Shaping a minibinder for a phytocyanin domain

How does a small helical protein grip a surface made largely of loops and rich in serine and glycine? That is the problem at this site on a phytocyanin domain-containing protein from flowering plants (Mesangiospermae). Small residues offer little to bury, and polar groups must give up water to take a new partner.

The target sequence: MAMGRGNCIKVLLLTFLVTAWSKHSDASTTHVVGDSQGWGFSVLYNDWADGRYFAAGDTLVFNYQQGMHNTVPVSLAGFRNCKASASESSKAQSSGNDKFTLKKGANYFLCTYQGHCSSGMKIQVNAN

The starting binder, 74 residues long: DRKETVRRIKKYKKLLEELKKAGALDKNKVEGFEKFYRKLDKKRKKGKEFTEQEKNRLIFLLKYMLMEKKKMKQ

The predicted pose of the binder on its target:
């Protein structure tokens, strides 16, 4: 793991070039879910997501008044049933400005507050 | 029941307009509440069935708006 001084400089320069190249070539996008309306009941999330492009590595931001909601990444089964497993719940955020990095394929998020998900506080985002 | 859902859609619009006039709703969220009404009203006019999520959301938002209206009177 440790490198000599010359190797440290070469690894640093190589890492910098690769990082710069990746940012220039594959720059990620931040998407504010629901735009100015945020995460809640005023947005139809299927409609919001429709026609938008999402890529693996992009960030989703869920804005809401802290204490009113949460955001839980779930499986398809959790999305369909509006339930989060214990493992999924451990990845929940509840900060009011929750951020998640999209993985390639389908990504599912919901609020686990009683009645919220079944009333439409869930979203599927497909990342290319 | 479709008849009950239609009655709730009309009540939803009425409450939404009341709360809008009173300034009781976040103006950034009013557009979304109106969009939901228009989606439901369009489906009503076309005779389309309402999904379980739409019915649940309608009931939830009616309860929310009734609570906001009650706060205005206190």
């Amino acid at each position: 793991m440790a490198m000599g001084r010359g190797n440290c400089i070469k690894v640093l320069l190589l890492t910098f070039l690769v990082t710069a190249w990746s940012k220039h070539s594959d720059a990620s996008t931040t998407h504010v879910v629901g735009d100015s309306q945020g995460w809640g009941f005023s947005v139809l999330y299927n409609d919001w997501a429709d026609g938008r492009y999402f890529a693996a590595g992009d960030t989703l931001v869920f804005n809401y008044q802290q204490g009113m909601h949460n955001t839980v990444p779930v499986s398809l089964a959790g999305f369909r049933n509006c339930k989060a497993s214990a493992s999924e719940s451990s990845k929940a955020q509840s900060s009011g400005n929750d951020k998640f990095t999209l993985k390639k394929g389908a990504n599912y998020f919901l609020c686990t507050y009683q009645g919220h998900c079944s009333s439409g506080m869930k979203i599927q985002v497909n990342a290319n | 029941d479709r008849k009950e859902t239609v009655r709730r859609i009309k009540k939803y619009k009425k409450l939404l307009e009341e709360l809008k006039k009173a300034g009781a709703l976040d103006k950034n969220k009013v557009e979304g509440f109106e969009k939901f009404y228009r989606k439901l009203d369009k489906k009503r006019k076309k005779g389309k069935e309402f999904t379980e999520q739409e019915k649940n959301r309608l009931i939830f938002l009616l309860k929310y708006m009734l609570m906001e209206k009650k706060k205005m009177k206190q």

At the outset, the binder's second helix meets target Q37 and S42, while its third helix lies against target F41, V43, L44, H116, S119 and G120. Every change is made to the binder, and each step is compared with the current lead, the best design so far. Plausible as they may be, the structures and binding effects described here are all computed, not measured.

Q: Does binding to the target get worse or better with F60M?

A: Far better, the prediction says. In the third helix, binder F60 rests against target F41 and H116. Methionine keeps both and also reaches target G115. Elsewhere, binder N28 meets target S36, and binder N56 gains a backbone hydrogen bond with target S119. A flexible chain may fit this spot more easily than a rigid ring, letting the whole binder settle. This variant becomes the current lead.

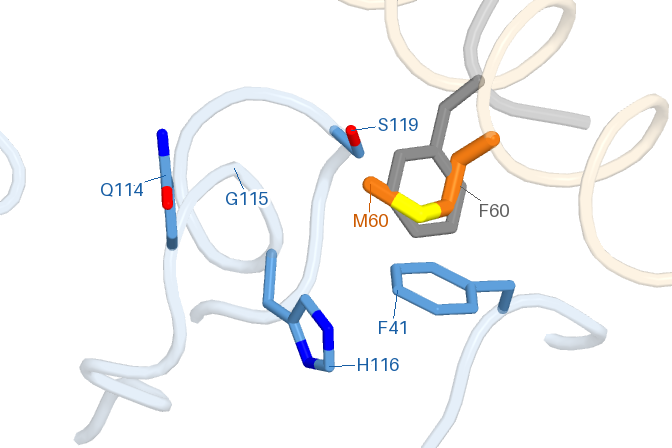
F60M beside target F41, G115 and H116, with the old side chain gray, the new one orange and target residues blue. Each close-up shows one of several predicted models, with close polar atoms joined by dashes; the text goes by what most predictions agree on, which may be fewer bonds.

Q: After F33Y, does the binder hold the target more or less avidly?

A: More avidly, as modelled. Either ring at this second-helix position lies against target S42, and binder K29 now touches target Q37. The added hydroxyl may suit these polar surroundings, although it shows no hydrogen bond to the target. The change is carried forward.

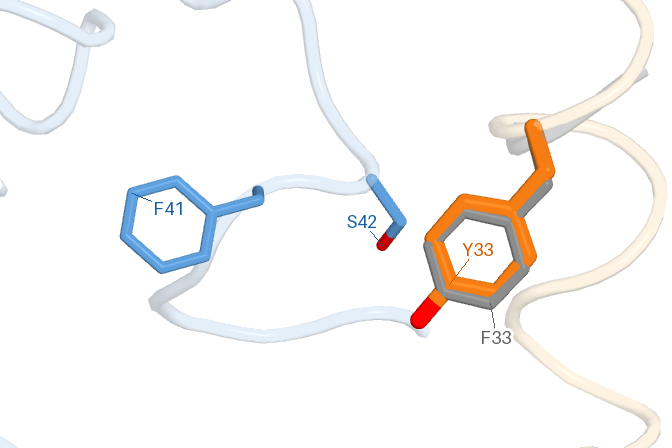
F33Y beside target F41 and S42.

Q: Gain, loss or no change from L66R?

A: No real change is predicted. Neither leucine nor arginine at this third-helix position keeps in contact with the target, which probably explains why so different a side chain is tolerated. The current lead keeps L66.

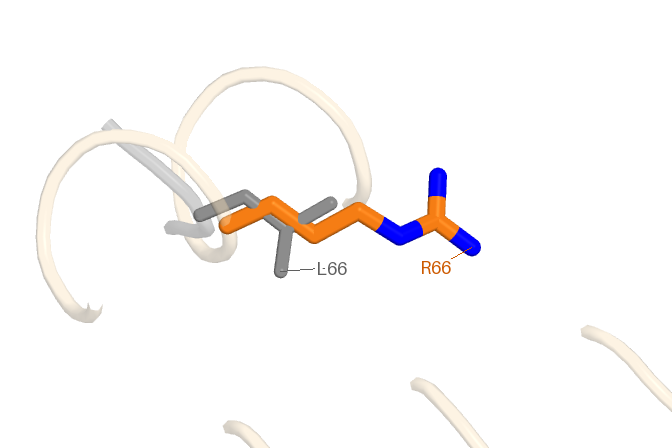
L66R, with no target residue near enough to draw.

Q: Do N28D, F36I and M60R together sacrifice binding strength?

A: No, predicted strength improves. In the second helix, binder D28 touches target S36 as asparagine did. Binder F36 only grazes target L44, whereas the compact, branched isoleucine nestles against both L44 and S42. Nearby, binder K35 reaches target D47, and binder K39 forms a salt bridge with it.

In the third helix, binder R60 stays against target F41 and hydrogen bonds to target S119, while binder N56 and R57 lose backbone hydrogen bonds. A closer seating of the second helix may outweigh those losses, but this step cannot divide the credit. All three changes enter the current lead.

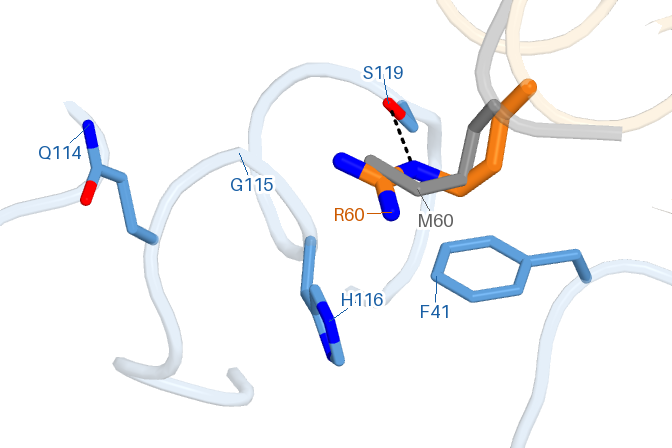
M60R beside target F41, H116 and S119.

Q: Is binding worse or better with D26S?

A: Far worse, by prediction. Neither side chain at this loop position has a lasting contact with the target. Binder K29 leaves target S42, but other contacts appear, so the interface does not explain the drop. Aspartate may help organize the turn into the second helix. The current lead keeps D26.

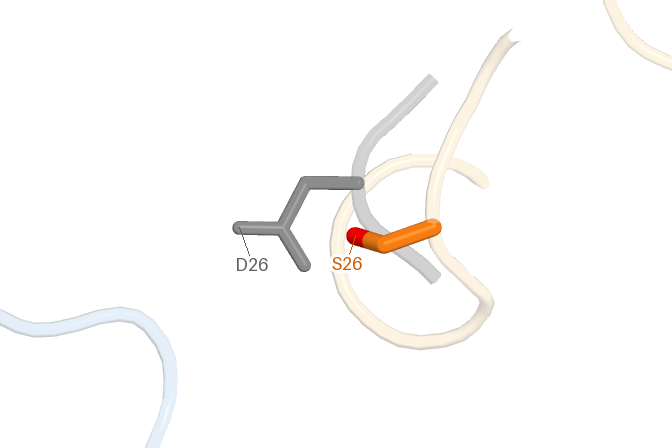
D26S, with no target residue within drawing range.

Q: After Q53M, R57N and L61V, is the target bound more or less avidly?

A: Much less avidly, the modelling suggests, and the variant cannot be placed reliably on the target. In the current lead's third helix, Q53 lies against target S119 and G120, R57 hydrogen bonds to the backbone of target S119, and L61 brushes target F41. Asparagine may be too short to replace arginine, but no single change can be blamed. None is kept.

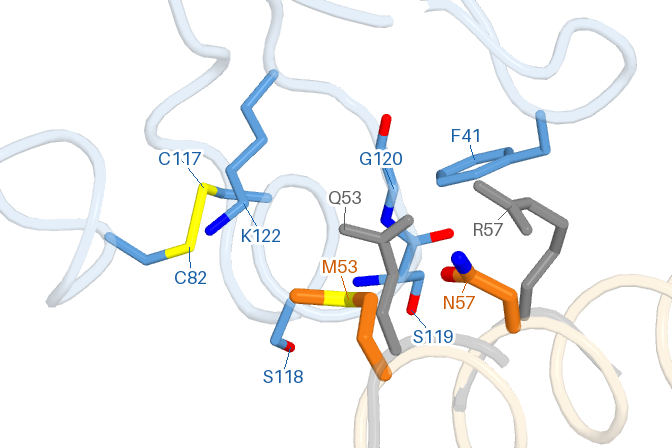
Q53M and R57N near target F41, S119 and G120, with the variant laid onto the earlier design's pose.

Q: Gain, loss or no change from K39L, Y64I and K70A?

A: A predicted loss. Leucine at binder position 39 still touches target L44 but, having no charge, gives up the salt bridge to target D47. In the third helix, I64 just reaches target F41, where tyrosine has no stable contact, and position 70 stays out of contact. Binder R57 also shifts its hydrogen bonding from the backbone of target S119 to that of F41 and V43. The missing charge pair is a likely cause, though it is not tested alone. The current lead stands.

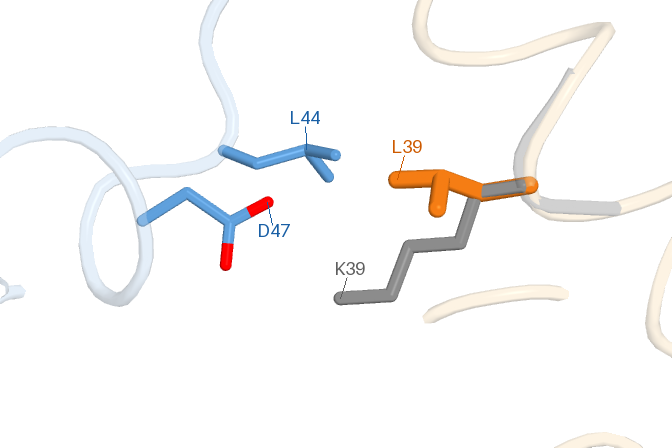
K39L beside target L44 and D47.

Q: Does K48E sacrifice binding strength?

A: No, computed strength is about the same. This binder loop position engages the target with neither lysine nor glutamate, so reversing its charge seems to matter little. The change is not adopted.

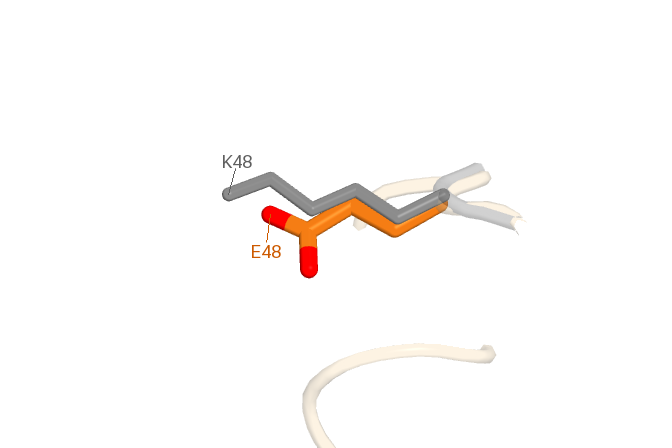
K48E, with no target residue close enough to show.

Q: Does binding get worse or better with R60M?

A: Most likely neither, going by the prediction. Methionine keeps the contact with target F41 but loses arginine's hydrogen bond to target S119. Binder N56 regains a backbone hydrogen bond with that serine, perhaps compensating, while binder K35 leaves target D47. The tie suggests that the earlier three-change gain owes more to N28D, F36I or both than to arginine. The current lead keeps R60.

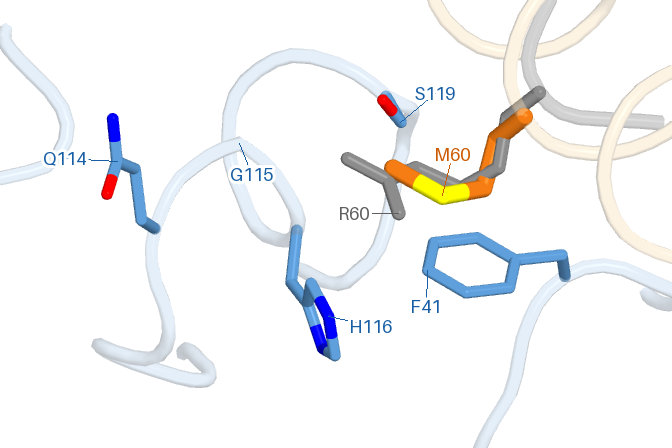
R60M beside target F41, H116 and S119.

Q: After G32L, E52Q and Q53K, does the binder bind more or less avidly?

A: Far less avidly, it is predicted, with no trustworthy bound arrangement. In the current lead, G32 skims target Q37 and S42, E52 skims target S118, and Q53 rests on target S119 and G120. Leucine may crowd the second helix's approach, or lysine may be repelled by target K122, but these remain guesses. The changes are dropped.

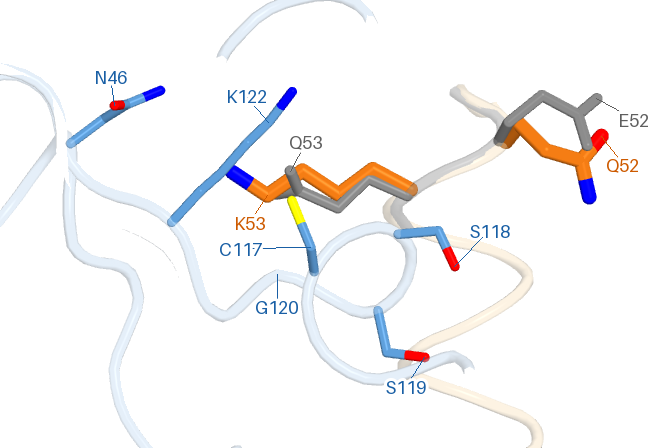
Q53K and E52Q near target S118, S119, G120 and K122, with the variant superimposed on the earlier design's pose.

Q: Gain, loss or no change from K21E, I36F and R60M?

A: Loss, as computed. Phenylalanine gives up binder I36's contacts with target S42 and L44, and the salt bridge from binder K39 to target D47 goes too. Binder M60 keeps target F41 without bonding to target S119, and position 21, in the first helix, stays off the interface. New contacts from binder R57 and L61 do not rescue the variant. Since R60M alone is about neutral, I36F is the main suspect, though K21E may contribute. The current lead is retained.

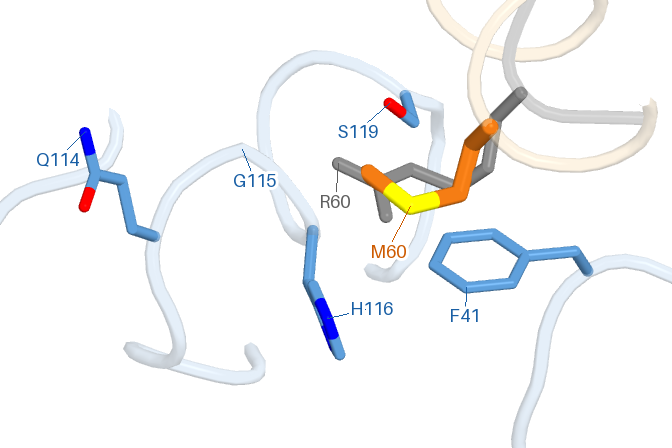
R60M with target F41, G115, H116 and S119.

Q: Do K29D, Y33F and R60I cost binding strength?

A: Yes, a great deal of predicted strength. Binder D29 and F33 both stay against target S42, and the aspartate adds a hydrogen bond to it. Binder I60 touches target F41 but cannot hydrogen bond to target S119. More hydrogen bonds appear elsewhere, so the contacts explain the result poorly. Y33F undoes an earlier gain, and isoleucine may be too stiff where methionine and arginine both serve. None is carried forward.

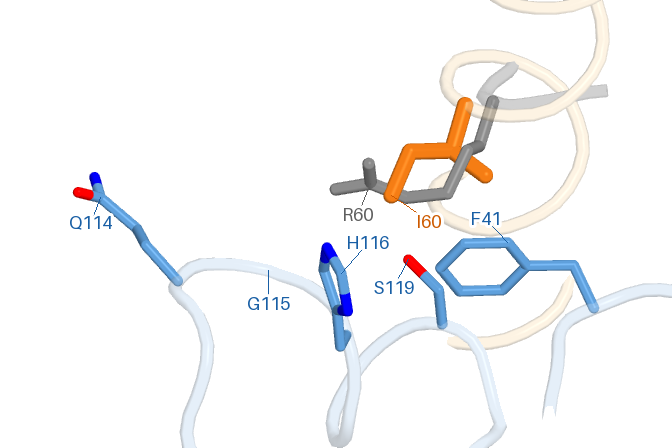
R60I beside target F41, H116 and S119.

Q: Is binding worse or better with the G32H variant?

A: Far worse, according to the prediction. Glycine only brushes target Q37 and S42, while histidine presses against target Q37 and V43. New hydrogen bonds form elsewhere, but binder K29 leaves target S42 and binder R57 loses its bond to the backbone of target S119. Bulk here probably pushes the second helix out of its preferred seat, which would also fit the variant containing G32L. Glycine stays.

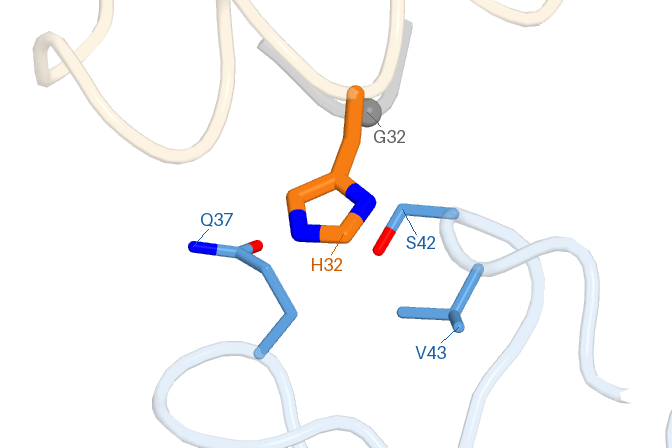
G32H beside target Q37, S42 and V43.

Q: After Q53E, is the target held more or less avidly?

A: Apparently neither; modelled binding looks unchanged. Glutamate keeps glutamine's contact with target G120, though not with target S119. The two side chains are nearly the same shape, which may be why the charge is tolerated. The current lead keeps Q53.

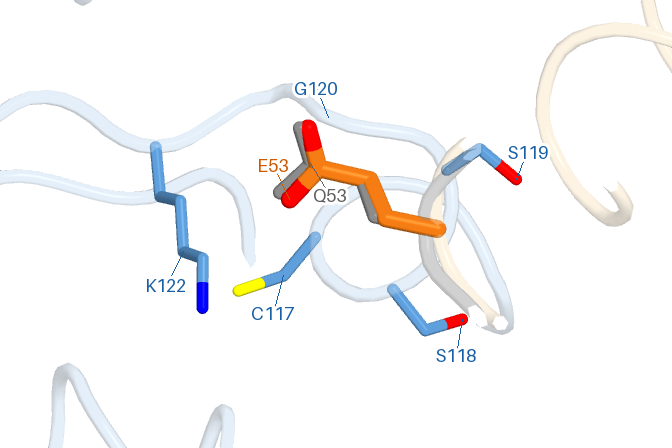
Q53E beside target S119, G120 and K122.

Q: Gain, loss or no change from Y33G, R60E and L61M?

A: A large predicted loss, leaving the binder's placement uncertain. Glycine removes the ring that lies on target S42 and may loosen the second helix. Glutamate reverses the charge beside target F41 and S119, while methionine replaces a leucine that hardly reaches target F41. The first two changes look more damaging, but their effects are not separated. All are discarded.

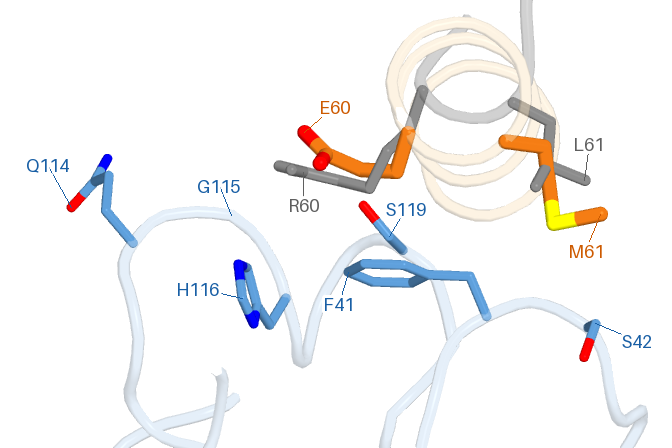
R60E and L61M near target F41, S42, H116 and S119.

Q: Is binding strength sacrificed by D28E, I36T and Q53A?

A: Yes, expected strength falls sharply, and no dependable complex emerges. Glutamate lengthens the side chain that meets target S36, threonine makes the partner of target L44 smaller and more polar, and alanine trims the residue covering target S119 and G120. Disturbing both helices at once may leave too little to hold the binder in place. The current lead stands.

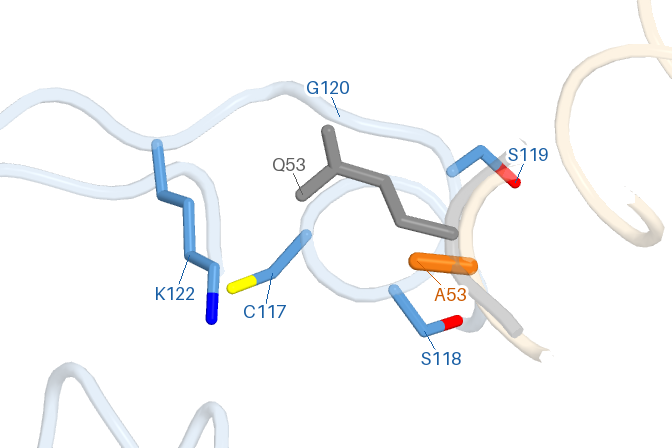
Q53A near target S119, G120 and K122, with the variant placed on the earlier design's pose.

Q: Does E31K make binding worse or better?

A: Neither, as far as the prediction shows. Although it belongs to the second helix, position 31 makes no sustained target contact with either charge, which probably accounts for the tie. The change is not kept.

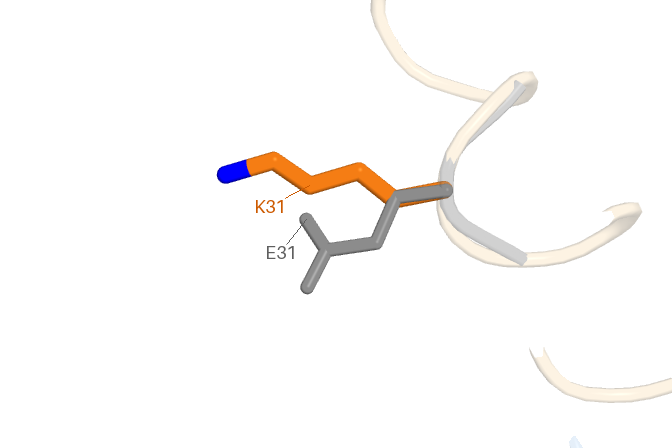
E31K, with no target residue near enough to appear.

The best design overall carries N28D, F33Y, F36I and F60R relative to the start. It is predicted to bind far better than the starting binder, and its interface is modelled with confidence.

Its sequence: DRKETVRRIKKYKKLLEELKKAGALDKDKVEGYEKIYRKLDKKRKKGKEFTEQEKNRLIRLLKYMLMEKKKMKQ

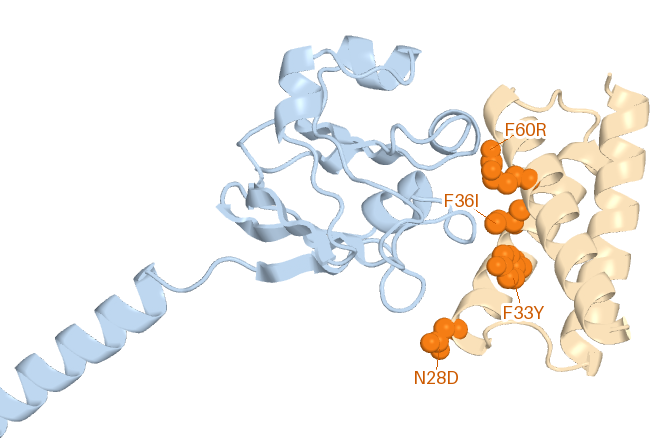
The whole final complex, with the target pale blue, the binder pale orange and the side chains that differ from the start as orange spheres.

Q: What does this target want from a binder?

A: Along the binder's second helix, the predictions favor glycine at 32, where there seems to be little room, tyrosine at 33 against target S42, and a compact hydrophobic residue such as isoleucine at 36 against target S42 and L44. Lysines at 35 and 39 lie on target L44 and pair with target D47, while binder D28 and K29 meet target S36 and S42. Of these positions, only 32 and 33 are tested singly.

Along the third helix, they favor a long, flexible arginine or methionine at 60 against target F41, and glutamine or glutamate at 53 beside target G120. Binder N56 and R57 supply hydrogen bonds to the backbone of target S118 and S119.

The predictions argue against bulk at binder position 32, phenylalanine at 60 and probably at 36, and, less certainly, removing the charge at 39. They tolerate new charges at 31, 48 and 66, but favor keeping binder D26, even though it has no lasting contact with the target.